Designing a minibinder against a Streptomyces SbtR-like regulator

The target is a transcriptional regulator SbtR-like C-terminal domain-containing protein from Streptomyces, possibly just one domain of it: MSDADPGEAFHRYVLELFDALARDRLLTERLADAASPAAASVLETLADAMESARAAGELREDATQQDLRVLLCGVALQLGRFGERDPATWRRYGEMVLAAFRR

The starting design is a 77-residue minibinder: ESERIKEKFESYYAELRRRIEALRDNGNDPDAKARVKIWALLALDVREYYIEEFDYDDDELLQIYRKFKRLFDELEQ

In silico complex, binder last:
Amino acid sequence: MSDADPGEAFHRYVLELFDALARDRLLTERLADAASPAAASVLETLADAMESARAAGELREDATQQDLRVLLCGVALQLGRFGERDPATWRRYGEMVLAAFRR
Amino acid sequence: ESERIKEKFESYYAELRRRIEALRDNGNDPDAKARVKIWALLALDVREYYIEEFDYDDDELLQIYRKFKRLFDELEQ
């Protein structure tokens, strides 16, 4: 990890991903595909960032990788199904996902 | 159709180039690099999906894909 705060890094991972998904529905569809190895790799990267933040005391201690998958993919899937394209709306929900993990 | 997907992947390639240059200008910050990899993995998967689902056998699309993949592999180093 560079000089960045692990909690801030995890925050940025989630929000930057949601910004990209808001702008490109093809990416959202690929992330939502349960059979996609690429989606699995993205989720593993996010889970690693979450673990670093939790280990540093930046997140609630009971946060699990499954919590991340359910909340993040569930939110992204529903926004995609609604045809949501407003980056501000995607950011709002990304912040709600992140808030669920705060101490 | 085929041309729209080529244009989409040209834009992905251009974006990946831009992001790699920005990484080099920022000292290859590991967190910024990881964020580029997340996006690039999904972009790569869009191409694989279109090949498998629509059986696209187009030399131009393959060339664009190979350019993108080469940059992505460099990012993995």
């Amino acid at each position: 990890m560079s000089d960045a705060d692990p909690g801030e890094a995890f925050h940025r991972y989630v929000l930057e991903l949601f910004d990209a998904l808001a702008r490109d529905r093809l990416l959202t569809e690929r992330l939502a595909d349960a059979a996609s190895p690429a989606a699995a790799s993205v989720l593993e990267t996010l889970a690693d960032a979450m673990e670093s933040a939790r280990a540093a005391g930046e997140l609630r201690e009971d946060a699990t990788q499954q919590d991340l998958r359910v909340l993040l993919c569930g939110v992204a899937l529903q926004l995609g199904r609604f045809g949501e394209r407003d980056p501000a709306t995607w950011r709002r929900y990304g912040e709600m996902v992140l808030a669920a993990f705060r101490r | 159709e085929s041309e729209r997907i080529k244009e989409k992947f040209e834009s992905y390639y251009a974006e990946l180039r831009r992001r790699i240059e920005a990484l080099r200008d920022n000292g290859n910050d590991p967190d910024a690099k990881a964020r580029v990899k997340i996006w690039a993995l999904l972009a790569l998967d869009v191409r694989e999906y279109y090949i498998e689902e629509f059986d696209y056998d187009d030399d131009e699309l393959l060339q664009i894909y190979r350019k993108f993949k080469r940059l992505f592999d460099e990012l993995e180093q």

The site is mostly helical. Its nonpolar middle, including target L27, L31 and V42, is bordered by target R12, Y13 and E16 on one side and target D24, L26 and R30 on the other. The binder lays its second helix across this surface, with I38, L41 and L42 in the middle, while its R35 and D45 form salt bridges with target E16 and R30, respectively. From the first helix, binder K8 and Y12 reach target D24. All structures and binding outcomes here are computed predictions, with no experimental measurements behind them. Each trial mutates the incumbent, the best design so far, and is compared with it.

Trial 1 makes Y12R and Y49M, and the variant is predicted to bind far more weakly. In the incumbent, binder Y12 hydrogen-bonds to target D24, and binder Y49 lies against target R30. The variant has no reliable placement on the target, so its contacts are unknown. Losing either aromatic ring could be responsible.

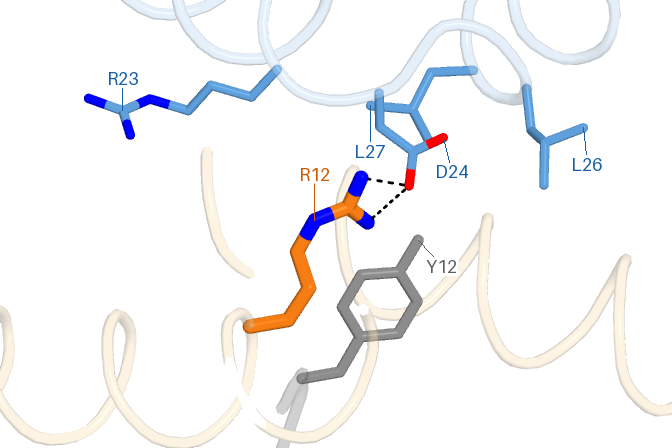
Y12R near target D24, L26 and L27, with the old side chain in gray, the new one in orange and target residues in blue. Dashes in these pictures mark polar contacts in a single prediction; a bond that most other predictions lack is treated as absent in the text.

Trial 2 combines R35K, I38V and L41M, and is expected to give a much weaker binder. Binder R35 pairs with target E16, binder I38 nestles among target Y13, V42 and T45, and binder L41 touches target V42. Each mutation keeps the chemical class, yet no convincing complex emerges, which suggests that side-chain length and shape matter somewhere along this stretch.

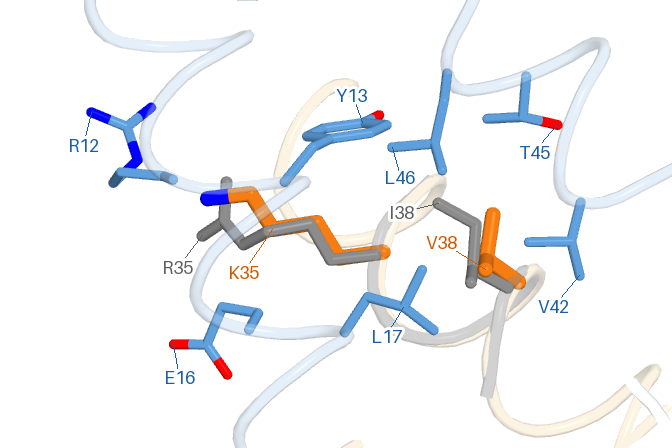
R35K and I38V with target Y13, E16, V42 and T45.

Trial 3 introduces I38K, W39H and L42K, a set computed to be strongly unfavorable. Binder W39 only grazes target A20 and L27, but binder I38 and L42 both meet target V42, and the latter also covers target L27 and L31. The variant cannot be placed with confidence. A likely cause is the cost of burying lysine charges against nonpolar side chains.

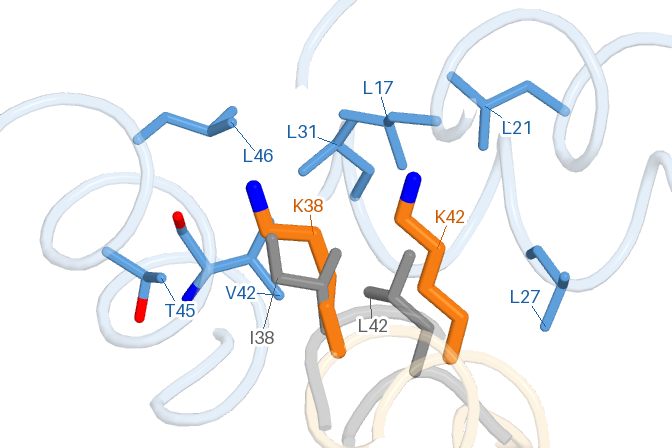
L42K and I38K, laid onto the earlier design's pose, near target L27, L31, V42 and T45.

Trial 4, with D31N, L42W and Y50Q, is predicted to bind much more weakly. Binder D31 hydrogen-bonds to target Y13, binder L42 fills the nonpolar middle, and binder Y50 just brushes target L26. Tryptophan may be too bulky for the leucine's space, but without a dependable bound structure the mutations cannot be separated.

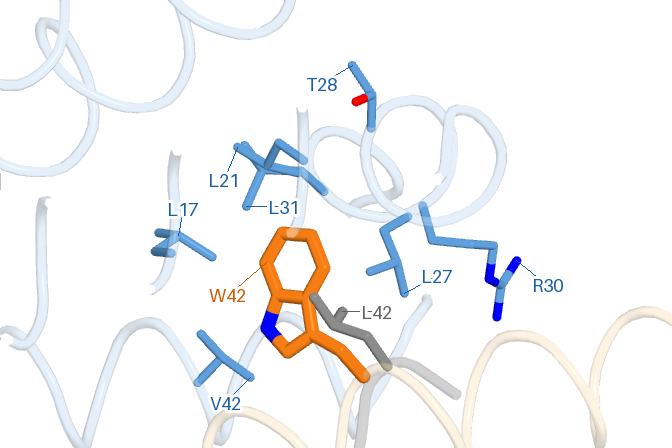
L42W among target L27, R30, L31 and V42.

Trial 5 pairs R35Y with D45E, and a far weaker binder is expected. Tyrosine cannot reproduce the salt bridge from binder R35 to target E16. Glutamate keeps the charge of binder D45, but its extra length may spoil the fit to target R30 and S36. Both readings are tentative, since the variant's position on the target is uncertain.

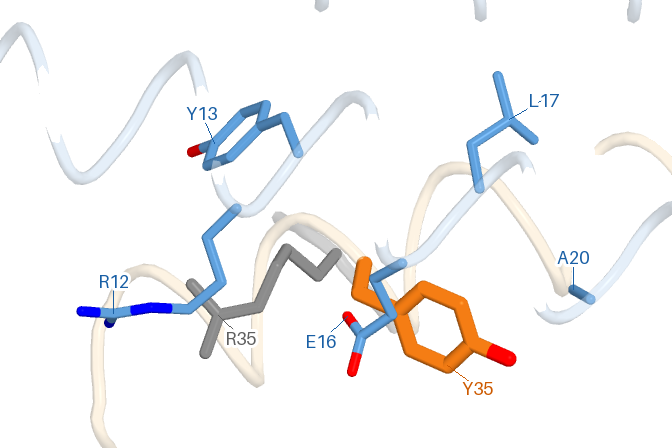
R35Y, laid onto the earlier design's pose, beside target R12, Y13 and E16.

Trial 6 makes D31V and R35D, and predicted binding is about the same. Binder V31 keeps a hydrogen bond with target Y13, now through the backbone, and adds packing against target A4 and A9. Binder R35 pairs with target E16 but sits near the positive target R12; aspartate reverses this, pairing with the arginine and crowding the glutamate. Either charge thus seems to bring both attraction and repulsion. The incumbent stays.

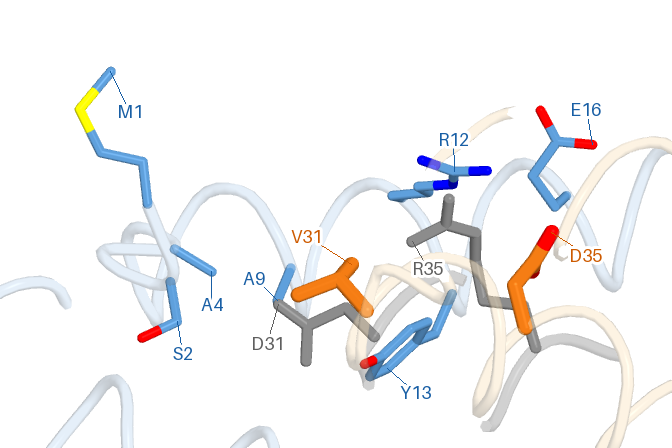
R35D and D31V with target A4, A9, R12, Y13 and E16.

Trial 7 applies I38Y and D45N, which together are computed to be highly unfavorable. No trustworthy complex results. Tyrosine may overfill the space binder I38 occupies between target Y13, V42 and T45, while asparagine lacks the charge that lets binder D45 form a salt bridge with target R30.

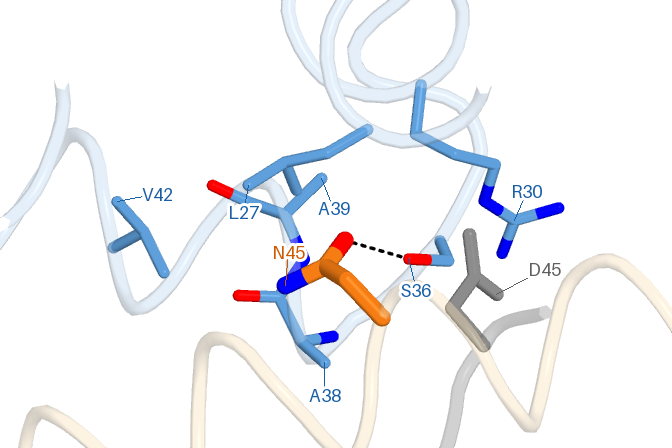
D45N beside target R30, S36 and A38.

Trial 8 brings in R35W and V46D, and the variant is predicted to bind far more weakly. Binder R35 pairs with target E16, and binder V46 rests on target L26 and R30. The new bound arrangement is unresolved, but tryptophan gives up the charge pairing, and aspartate would probably pay to shed water beside a leucine.

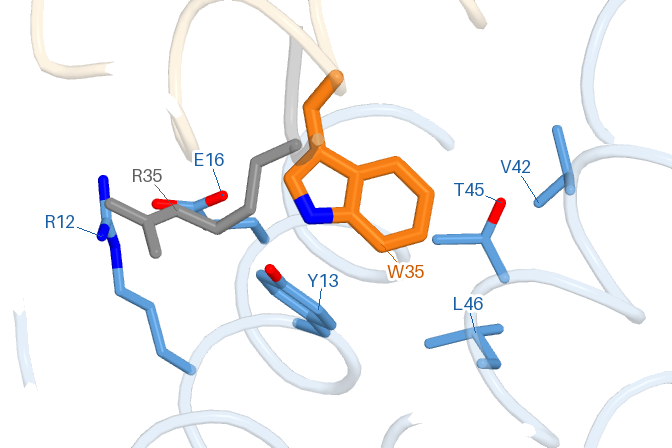
R35W near target R12, Y13 and E16.

Trial 9 makes D31F and L42S, and is expected to yield a much weaker binder. Phenylalanine lacks the polar group with which binder D31 can bond to target Y13, and serine is too small to span target L27, L31 and V42 as binder L42 does. Lost central packing is a plausible cause, though there is no reliable structure to confirm it.

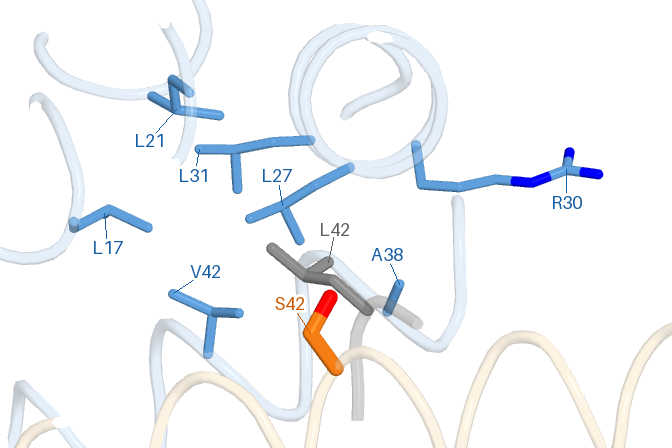
L42S among target L27, R30, L31 and V42.

Trial 10, with K8Y and R35N, is predicted to bind more weakly. Binder Y8 still leans on target L26 but loses the salt bridge to target D24. Binder N35 trades the salt bridge with target E16 for a hydrogen bond and no longer reaches target R12. The lost charge pairs appear to outweigh both the relieved repulsion and a new contact between binder V46 and target L27.

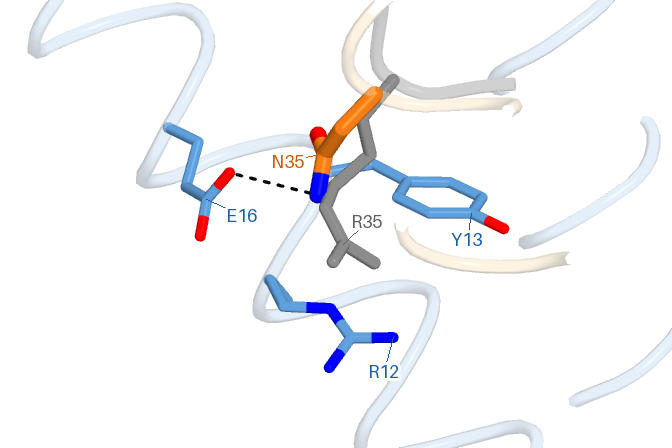
R35N with target R12, Y13 and E16.

Trial 11 combines D31W and A34T, and the variant is predicted to bind more tightly. Binder W31 gives up the hydrogen bond to target Y13 but stays against that ring and extends over target A4 and A9. Binder T34 touches target Y13, as the alanine does. Broader nonpolar coverage may explain the gain, though neither mutation is tested alone. This variant becomes the incumbent.

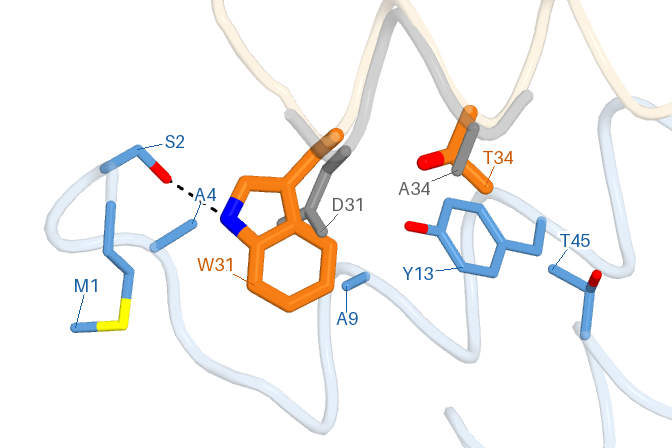
D31W and A34T near target A4, A9, Y13 and T45.

Trial 12 introduces E21A, W31N and R47M, and is expected to give a stronger binder. Binder N31 restores a hydrogen bond to target Y13 in place of the tryptophan's packing. Binder positions 21 and 47 have no persistent target contact before or after. Elsewhere, binder V46 gains target L27, binder L42 leaves target R30, and binder D29 approaches the like-charged target D3. These mixed shifts do not clearly explain the gain. All three mutations are carried forward, along with A34T.

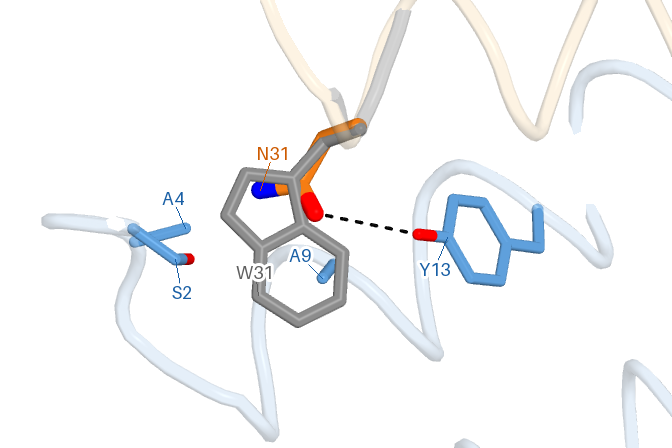
W31N beside target A4, A9 and Y13.

Trial 13 makes A32I and L41I, which are computed to be roughly neutral. Binder position 32 stays off the interface, while the side chain at binder position 41 moves from target S41 and V42 to target A38. Binder D29 also draws away from target D3. One nonpolar contact seems to substitute for another, and the incumbent is kept.

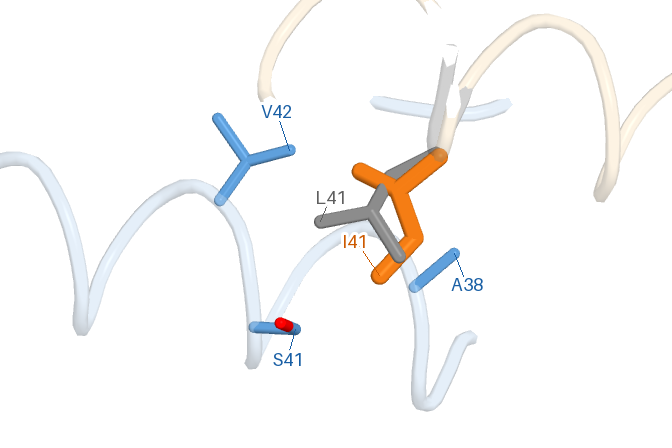
L41I with target A38, S41 and V42.

Trial 14 pairs Y12L with V46I, and predicted binding hardly changes. Binder L12 loses the hydrogen bond to target D24 and only skims it, while binder I46 keeps the valine's contacts with target L26, L27 and R30. Binder L42 exchanges target L27 for R30, and binder D29 moves off target D3. The tyrosine's hydrogen bond looks dispensable in this combination. Neither mutation is retained.

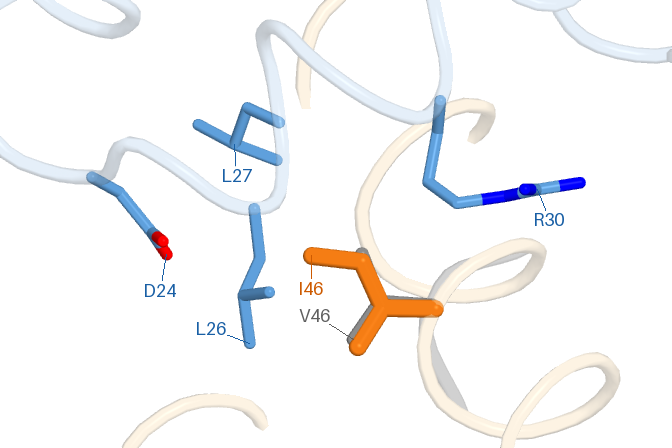
V46I near target L26, L27 and R30.

Trial 15, with K8R, R19K and D45S, is expected to bind about as well as the incumbent. Binder R8 preserves the salt bridge to target D24. Binder position 19, paired with target E16 in the starting design, now has no lasting contact as either residue. Binder S45 still touches target R30 but loses that salt bridge, the hydrogen bond to target S36 and contact with target A38. Binder L42 regains target R30, but the contacts do not fully explain this tolerance. The incumbent stands.

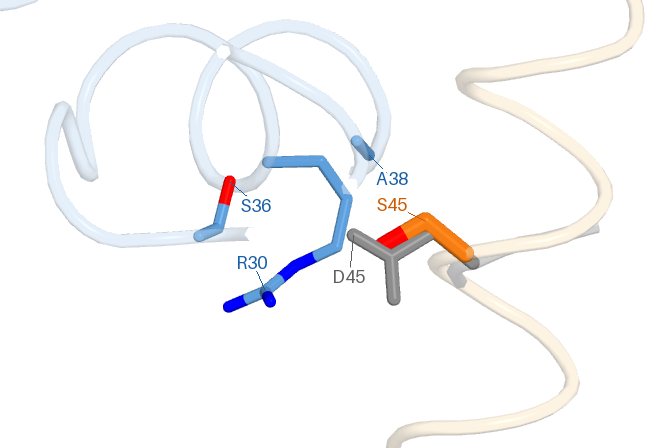
D45S beside target R30, S36 and A38.

Trial 16 applies K8R and Y49K, and the pair is computed to make little difference. Binder R8 again bridges to target D24 and rests on target L26. Binder K49 lies against target R30 as the tyrosine does, despite their like charges, perhaps because water screens them at this edge. The mutations are not carried forward.

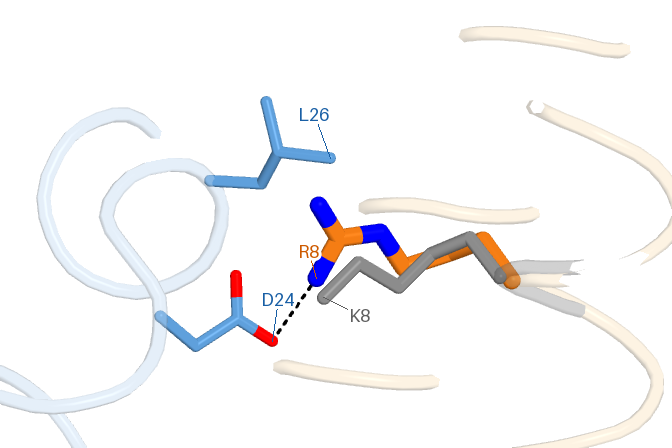
K8R with target D24 and L26.

Trial 17 makes K8E and I38A, and the variant is predicted to bind far more weakly. Binder E8 turns the salt bridge with target D24 into a meeting of like charges. Binder A38 still touches target Y13 and V42 but falls short of target T45. Binder N31 and T34 also lose target Y13, and binder L41 loses target V42. Repulsion and a loosened second helix may both contribute.

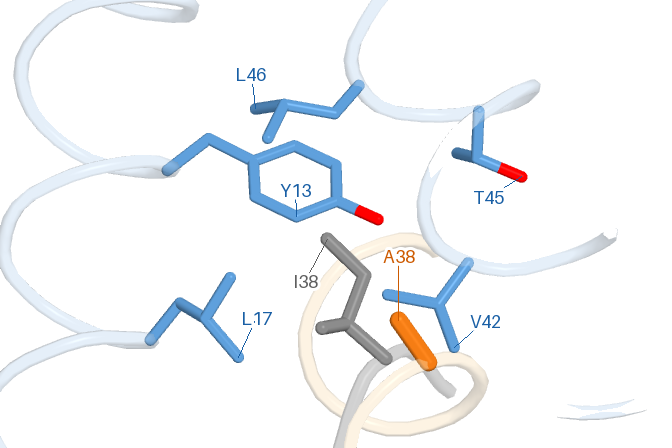
I38A among target Y13, V42 and T45.

Trial 18 combines L42Y and A43F, and a much weaker binder is expected. Binder Y42 hydrogen-bonds to the backbone of target L27 but loses target L31, and binder F43 presses on target L27, which the alanine scarcely reaches. New packing appears, including binder I5 on target L26 and binder W39 on target L17. However, binder K8 loses its salt bridge to target D24, and binder N31 its hydrogen bond to target Y13. The larger rings may wedge the binder out of position.

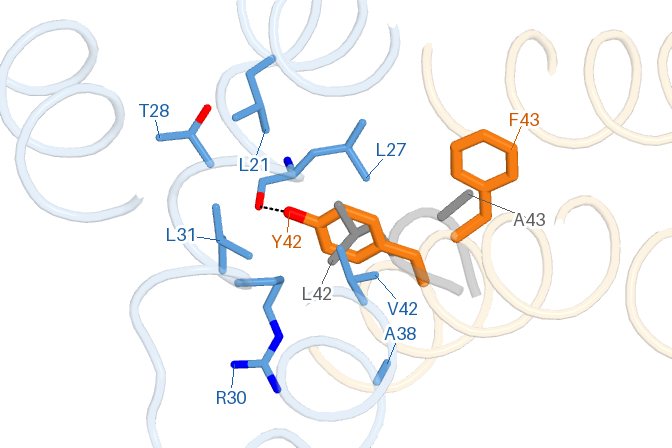
L42Y and A43F near target L27, R30, L31 and V42.

The best design overall comes from trial 12. It carries E21A, D31N, A34T and R47M relative to the start and is predicted to bind far more tightly, with a confidently modelled interface.

Its sequence is: ESERIKEKFESYYAELRRRIAALRDNGNDPNAKTRVKIWALLALDVMEYYIEEFDYDDDELLQIYRKFKRLFDELEQ

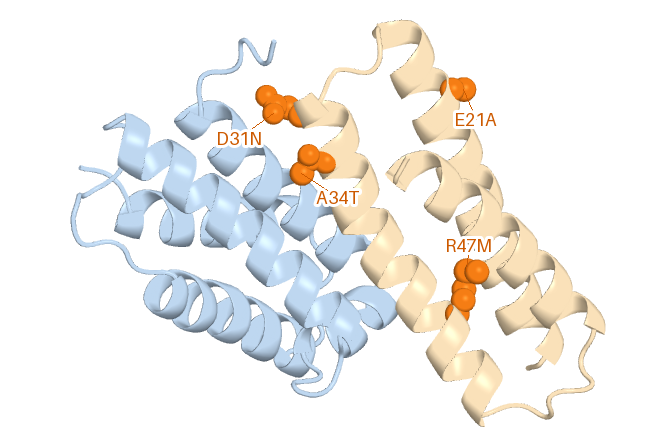
The final complex, with the target in pale blue, the binder in pale orange and side chains that differ from the start as orange spheres.

The predictions favor a binder whose second helix offers medium-sized aliphatic side chains to the target's nonpolar middle: binder I38 against target Y13, V42 and T45, and binder L42 against target L27, L31 and V42. Every variant altering either is predicted to bind far more weakly, although each also carries other mutations. Beside them, binder position 41 accepts leucine or isoleucine, and position 46 valine or isoleucine.

Around this core, the predictions favor lysine or arginine at binder position 8, facing target D24, and a charged residue at binder position 35, between target R12 and E16. Arginine suits that spot and aspartate is tolerated alongside D31V, whereas lysine appears only in a much poorer variant. Binder position 31 is adaptable, either packing near target Y13 or hydrogen-bonding to it, and the best design combines N31 with T34. Binder Y12, D45 and Y49 can each be replaced in some combinations without a predicted loss.

The changes to avoid, by these predictions, are charged, very small or aromatic side chains at binder positions 38 and 42, an acid at binder position 8 or 46, and a neutral residue in place of binder R35.